# Side-chain swaps in a minibinder against a RanBD1 domain-containing protein

The binder covers a broad surface of its target, a RanBD1 domain-containing protein from Mycosphaerellaceae. Nonpolar side chains on the target's strands and helices form much of this surface, bordered by charged loops. The 76-residue binder has four helices and an arginine-rich C-terminal tail. Every structure and effect reported here is computed, not measured.

Target sequence: MASAAGQLSFKPVELFGGAITAETPTGWEDVSQIRQVPDTQEVFLHTEGFSSLVFDILERVENPSNNDIEALKFHLSDIIDSEPDAASSTILETASEFQLGKMVGIKCLSLVARVPAGEKMRGRANEPKGGVVVFVILVRLERVETDLVVSVNLPVMREGAVGEGGDVKEVEGLLEVGRKVRERVVGSLEVKDWGLFGEV

Starting binder: RYRRKRRRFIILRGVKIDDERQQEILERFARIDDDEDDVEELLDYLLENGFYRLYRVAYVFFYILGRFRRRRRKRR

Backbone model:
């Protein structure tokens, strides 16, 4: 039986009107048919599950030391800080630098966390119960004082149940998927038109 | 002078539904901007009518991605 990551294929996409390009997984569909996506986001949802990929244009995070790892941690904290239980998150892969394949000299960092899924009103039987594995990818566009944050959100269907590892195999599979998606995004992401950011 | 671009209004694309059902789904999505209880009503509607893919999309959009919608407004 092939792993979920072994079944991934990728296609080129135009983002933000073609000003940014990347490769994204086939079967993860642009949600332009869903209302309420902010103009600064591009969002792709897996058609056969609950996973998603988000490209997010944000103001550059400033800190006194100009520390890129701290900026990445701030973005993670910002993503998860909407819930009181953010302290229950765990880091699965500590922050490290990555080399962008198409943008030499632009800083890219990433980490992986498992975070609470958030509050649900009903909690239906087939909804994720084990939190969300989140790959956070920070691309620092210093030229335009912008942080481009790319998130791969991989909800875990089962809780950490007692017994033969509970959710371990599921989480391992999700990590494999996330690493493949991250690898392709990091290798393909490119700003084609810097005018997107209102350069002077 | 370069200008920043707003790229998309959301439409239902790649989903095989008839026009009348599509319009009802779009109207329900539009209403959710104002009421969290409408999220659960939409999810129940989609499940009751067999729109399982749209159900998963709506679930992710409102419960997983909600933190991104509230927070990530660069262009103000």
């Amino acid at each position: 039986m092939a792993s979920a990551a072994g079944q991934l294929s990728f296609k080129p996409v135009e983002l933000f009107g073609g000003a940014i390009t990347a490769e994204t997984p086939t079967g993860w569909e642009d949600v332009s048919q869903i209302r309420q996506v902010p103009d600064t986001q591009e969002v792709f949802l897996h058609t056969e599950g609950f996973s998603s990929l988000v490209f997010d244009i944000l103001e550059r995070v400033e800190n006194p030391s100009n520390n890129d790892i701290e900026a990445l941690k701030f973005h993670l904290s910002d993503i998860i800080d909407s819930e009181p239980d953010a302290a229950s998150s765990t880091i699965l892969e500590t922050a490290s630098e990555f080399q962008l394949g198409k943008m030499v000299g632009i800083k890219c960092l990433s980490l992986v966390a498992r975070v609470p899924a958030g509050e649900k009103m009903r909690g239906r039987a087939n909804e994720p119960k084990g939190g969300v594995v989140v790959f956070v990818i920070l691309v620092r566009l210093e030229r335009v004082e912008t942080d481009l944050v790319v998130s791969v959100n991989l909800p875990v269907m089962r809780e950490g149940a007692v017994g033969e590892g509970g959710d371990v195999k599921e989480v391992e599979g999700l990590l494999e998927v996330g690493r493949k998606v991250r690898e392709r995004v990091v290798g393909s992401l490119e700003v084609k038109d810097w005018g997107l950011f209102g350069e002077v | 002078r370069y200008r920043r671009k707003r790229r998309r209004f959301i439409i239902l694309r790649g989903v095989k539904i008839d026009d009348e059902r599509q319009q009802e789904i779009l109207e329900r999505f539009a209403r959710i901007d104002d009421d969290e209880d409408d999220v659960e009503e939409l999810l129940d509607y989609l499940l009751e009518n067999g729109f399982y893919r749209l159900y998963r999309v709506a679930y992710v959009f409102f419960y997983i991605l909600g933190r991104f919608r509230r927070r990530r407004r660069k262009r103000r």

Each design is compared with the template, the best binder up to that point. All swaps are in the binder.

## The early helices and the tail

Design 1 makes L26F in helix 2 and R76I at the tail's tip, where neither original residue holds a lasting contact. Predicted affinity rises, and this becomes the template. The pose shifts, and Ile76 settles against target Thr40, Ile57 and Leu196, a largely nonpolar patch that plausibly suits it better than a charge. Phe26 has no persistent contact.

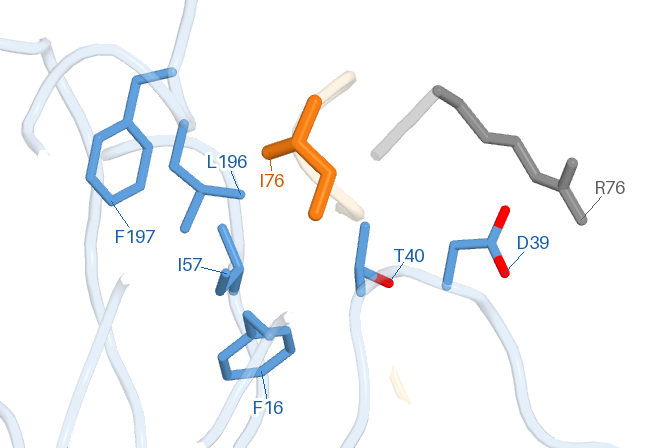
R76I near target Thr40, Ile57 and Leu196, with the old side chain gray, the new one orange and target residues blue. Throughout, dashed lines are the polar contacts of just the one model drawn; the text counts only contacts that most of the models share.

Design 2 pairs I11W, at a helix 1 position not engaging the target, with I64V in helix 4, where isoleucine meets target Pro155. It ranks better, and both swaps are carried forward. Trp11 spreads across target Glu29, Val31, Ile34, Leu45 and Thr47 and hydrogen-bonds to the Asp30 backbone, while Val64 meets target Val132. The broad indole ring is the likelier contributor, though neither swap is tested alone.

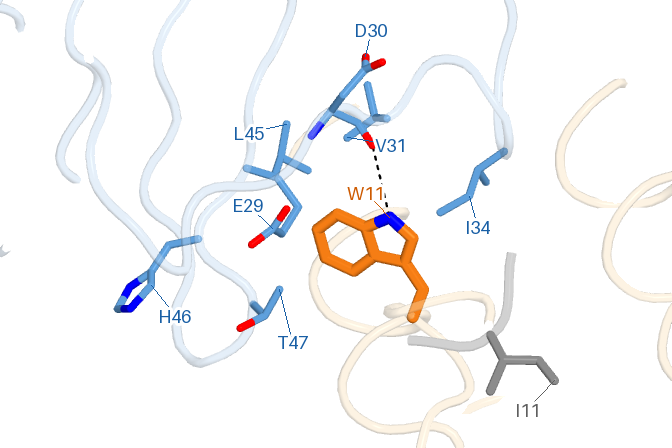
I11W beside target Glu29, Val31, Ile34, Leu45 and Thr47.

Design 3 introduces R73N and K74E in the tail. Arg73 hydrogen-bonds to target Thr40 and forms a salt bridge with Asp56; Lys74 pairs with the target's Ile57 backbone and bonds to that of Val144 and Glu145. The change is computed to be unfavorable. Both positions disengage, suggesting that this stretch relies on long, positive side chains.

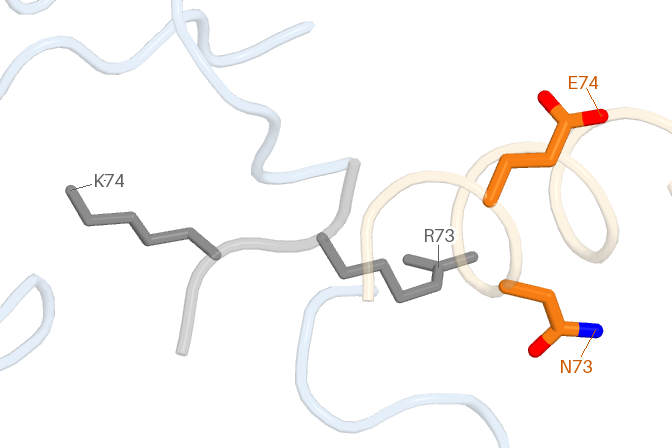
R73N and K74E, with no target residue near enough to draw.

## Helix 4, the tail and neighboring sites

Design 4 combines A30E, at a helix 2 position away from the target, with F61A in helix 4, whose ring lies against target Val31, Arg35, Val37 and Leu45. It ranks worse. Glu30 finds no partner and Ala61 reaches only Arg35, so lost nonpolar burial is a likely cause.

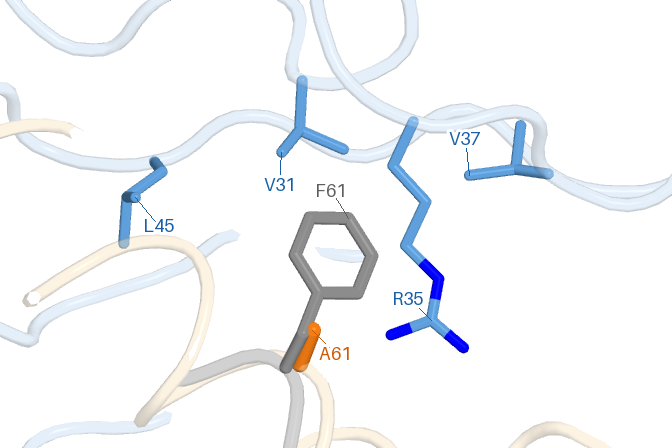
F61A among target Val31, Arg35, Val37 and Leu45.

Design 5 carries F26L, R72M and I76Y. Phe26 grazes target Ile34, Arg72 pairs with the target's Glu59 backbone and touches Phe74, and Ile76 occupies its nonpolar patch. Predicted affinity falls sharply. Leu26 and Met72 keep the old contacts, but Tyr76 only skims target Thr40 and Leu196, and binder Trp11 loses part of its site. Tyrosine may fit the patch poorly, although the contacts do not fully explain so large a drop.

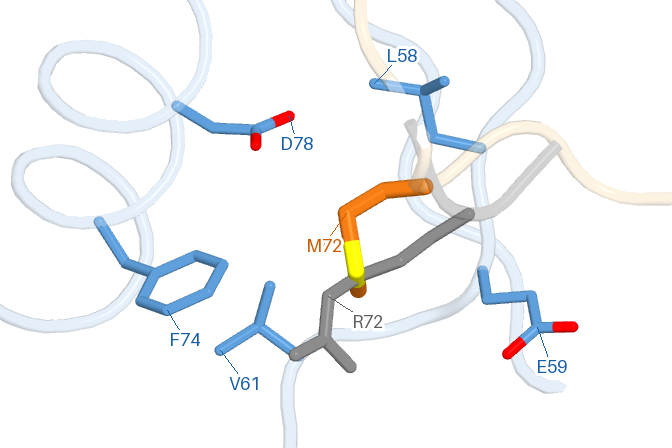
R72M near target Glu59 and Phe74.

Design 6 makes F68L and R71E just beyond helix 4. Phe68 nestles among target Ile79, Ile80, Val115, Val132, Val134 and Asn153, and Arg71 forms salt bridges with target Asp78 and Asp81. The pair is predicted to be deleterious. Leu68 retains only Ile79, and Glu71 has no partner. An underfilled pocket and charge repulsion could both contribute.

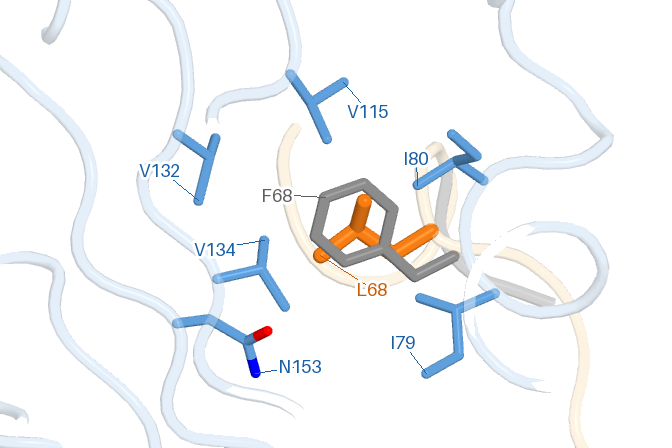
F68L among target Ile79, Val115, Val132 and Asn153.

Design 7 joins E40M and L43F in helix 3 with K74E. Glu40 forms a salt bridge with target Arg124, Leu43 leans on the same arginine, and Lys74 holds the tail against target Ile57. The calculation strongly disfavors it. Phe43 still meets Arg124, but Met40 only brushes it and Glu74 again detaches, probably weakening two separate anchors.

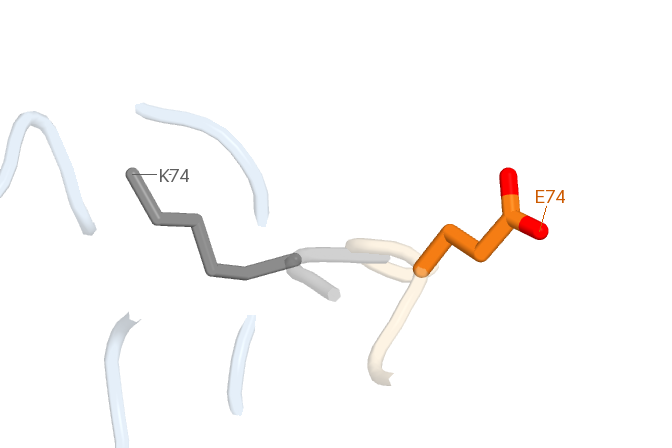
K74E, with no target residue within drawing distance.

Design 8 comprises R6T, L65M and R67H. Arg6 is free of the target; in helix 4, Leu65 lightly touches target Val43, Ser52, Val54 and Asn153, and Arg67 bonds to the target's Pro116 backbone. It ranks worse. Thr6 stays free, Met65 rests on Val43 and Val54, and His67 hydrogen-bonds to target Glu83. These gains may not offset losing the Pro116 bond and the backbone pairing of binder Arg69 with target Ile79.

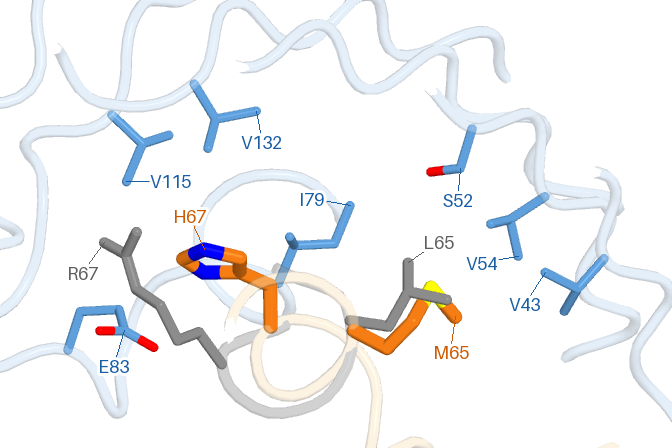
L65M and R67H near target Val43, Val54, Ile79 and Glu83.

Design 9 makes F29Y, R67N and K74P. Phe29 in helix 2 contacts target Ile34 and Arg35, while Arg67 and Lys74 bond to the target backbone at Pro116 and Ile57, respectively. The set is computed to be unfavorable. Tyr29 preserves its contacts and Asn67 switches to the target's Ile79 backbone. Pro74 sits loosely, probably because proline has no backbone NH to donate.

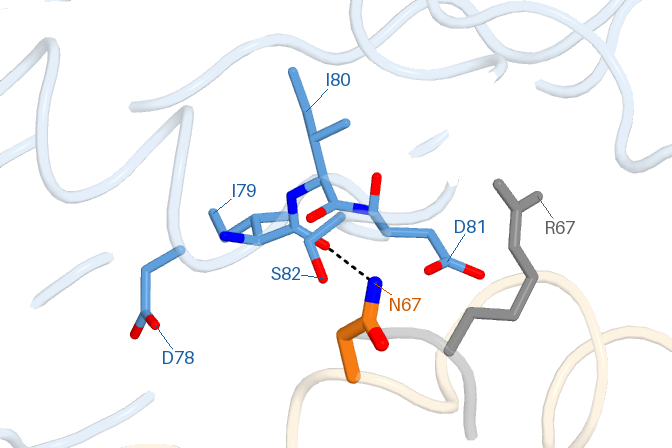
R67N beside target Asp78, Ile79 and Ile80.

Design 10 pairs V64A with R69I. Val64 touches target Val132, and the Arg69 backbone pairs with target Ile79. Predicted affinity falls steeply. Ala64 no longer reaches the target, Ile69 lies against target Pro38 instead, and binder Phe68 leaves Val132. The end of helix 4 appears to lose its seating.

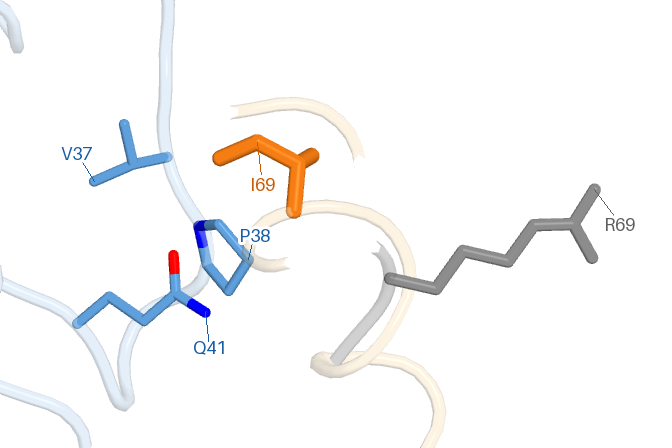
R69I near target Val37, Pro38 and Gln41.

## Helices 2 and 3 and the tail

Design 11 introduces F29S and E40L, replacing the ring against target Ile34 and the carboxylate paired with target Arg124. It is predicted to be strongly deleterious. Ser29 makes only glancing contact, and Leu40 touches target Arg122 but cannot form a salt bridge. Either loss may matter.

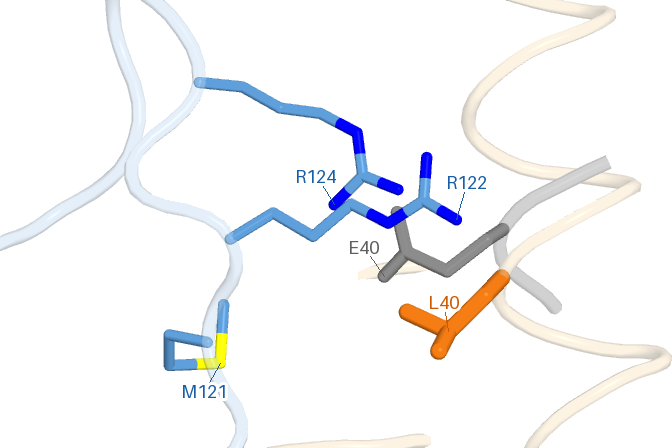
E40L beside target Met121, Arg122 and Arg124.

Design 12 carries R67F, F68Y and R73K. Arg67 bonds to target Pro116, Phe68 fills the pocket by target Val132, and Arg73 binds target Thr40 and Asp56. It ranks far worse. Phe67 lies on target Ile79 and Ile80, Tyr68 turns to hydrogen-bond with target Ser151 and Asn153, and Lys73 loses the arginine's polar bonds. The hydroxyl may draw the ring from its nonpolar site, but the effects cannot be separated.

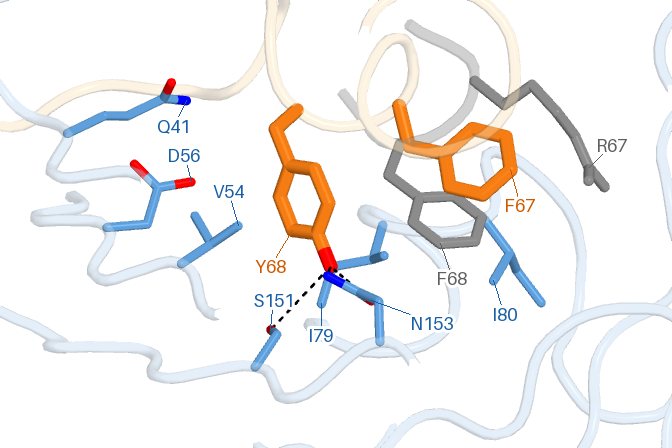
R67F and F68Y near target Val54, Ile79, Ile80, Ser151 and Asn153.

Design 13 makes D37I and R71K. Asp37 in helix 3 skims target Met121, and Arg71 bridges target Asp78 and Asp81. The calculation disfavors it. Neither new residue engages the target, hinting that lysine's charge does not replace arginine's reach and forked hydrogen-bonding group.

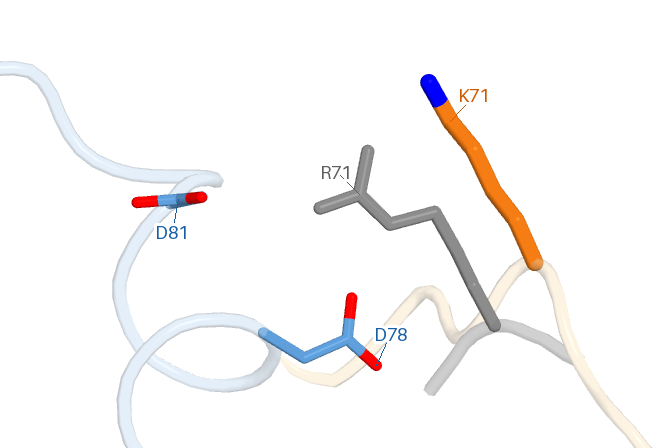
R71K near target Asp78 and Asp81.

Design 14 combines A30Y, L43W and R72N. Ala30 is clear of the target, Leu43 rests on target Arg124, and Arg72 contacts target Glu59 and Phe74. Predicted affinity falls. Tyr30 gains contact with target Gln33 through Gln36, but Asn72 loses Phe74 and Trp43 only grazes Arg124. The bulky tryptophan may also disturb binder Glu40, which loses a backbone hydrogen bond to that arginine.

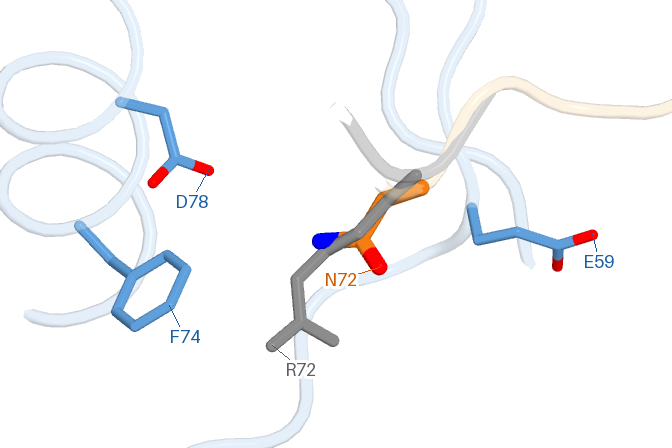
R72N near target Glu59, Phe74 and Asp78.

## The face of helix 4

Design 15 makes D33G at a loop position without a lasting contact, plus V57L and V60T in helix 4. Val57 touches target Ile34 and Leu45, and Val60 touches target Leu45 and Phe50. The set is computed to be favorable and becomes the template. Leu57 additionally reaches target Val31, Thr60 hydrogen-bonds to the Phe50 backbone, and Gly33 brushes target Arg35. Fuller packing and a satisfied hydroxyl plausibly share the gain.

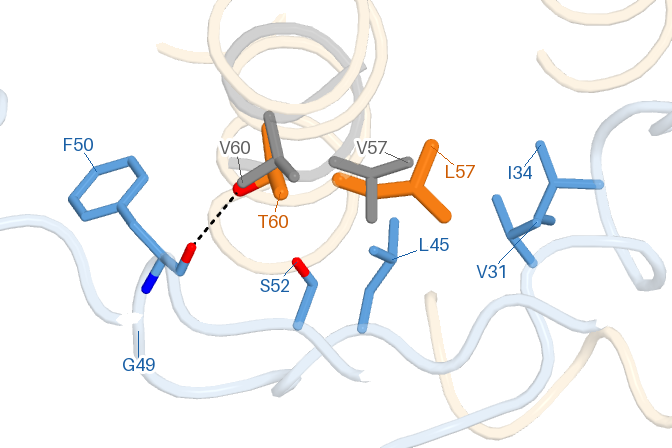
V57L and V60T near target Val31, Ile34, Leu45 and Phe50.

Design 16 carries G14N, F61A and R71Q. Gly14 lies in a loop off the interface, Phe61 now rests on target Arg35, and Arg71 pairs with target Asp78. It ranks much worse. Asn14 stays unengaged, Ala61 touches target Ile34 and bonds to Arg35 through its backbone, and Gln71 gives up the salt bridge. Contacts around helix 1 also rearrange, so the cost may extend beyond the lost ring and charge.

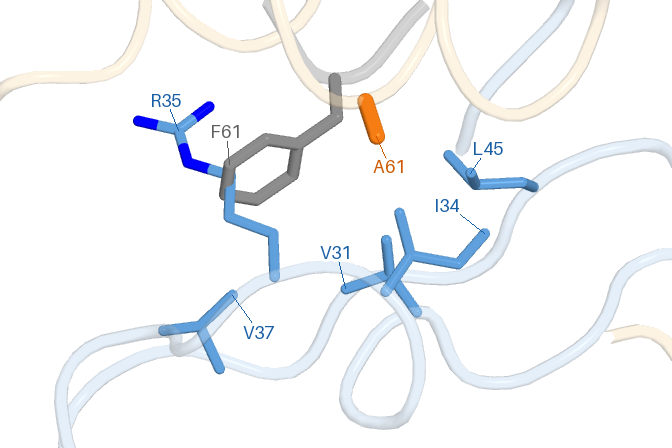
F61A near target Ile34, Arg35 and Leu45.

Design 17 joins F61A, Y63F and F68Y. The original rings touch target Arg35, Met121, and Ile79 with Asn153, respectively. The calculation heavily disfavors the combination. Ala61 meets target Ile34, Phe63 moves to target Glu119, and Tyr68 hydrogen-bonds to target Gln41 and Asn153. As with the earlier tyrosine at 68, new polar bonds seem not to compensate for the accompanying changes.

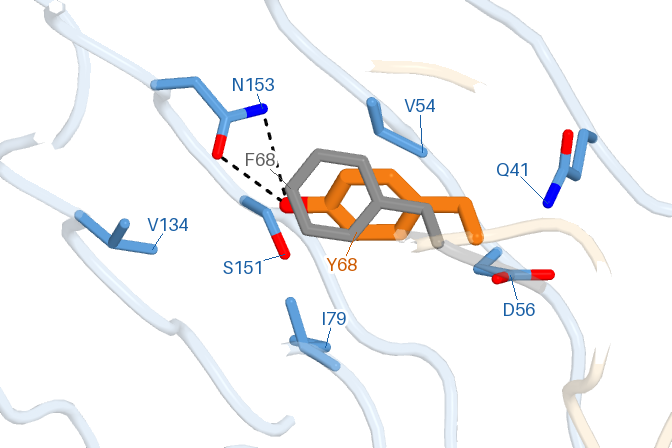
F68Y among target Gln41, Val54, Ile79, Ser151 and Asn153.

## What the target wants

Design 15 is the best overall and ranks far better than the start. It carries I11W, L26F, D33G, V57L, V60T, I64V and R76I.

Final binder: RYRRKRRRFIWLRGVKIDDERQQEIFERFARIGDDEDDVEELLDYLLENGFYRLYRLAYTFFYVLGRFRRRRRKRI

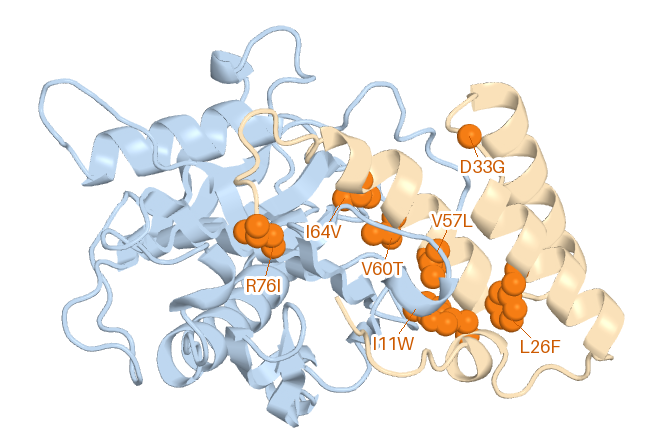
The final complex, with the target pale blue, the binder pale orange and side chains that differ from the start as orange spheres.

Because the swaps come in groups, preferences at single positions are inferences. The predictions favor large nonpolar side chains around target Ile34, Arg35 and Leu45, supplied by binder Trp11, Phe29, Leu57 and Phe61. They also favor binder Thr60 at the target's Phe50 backbone, Val64 against target Val132, Phe68 beside target Ile79, and Ile76 in the patch by target Ile57 and Leu196.

At the edges, the predictions favor complementary charge. Binder Glu40 faces target Arg124, while binder Arg67, Arg71 and Arg73 meet target Glu83, Asp78 and Asp56. Binder Arg72 and Lys74 pair the tail's backbone with the target strand at Glu59 and Ile57.

The calculation disfavors designs that shrink binder positions 29, 61 or 64, remove the acid at 40, put leucine or tyrosine at 68, or replace these basic residues, even with lysine for arginine. New contacts elsewhere do not rescue those designs.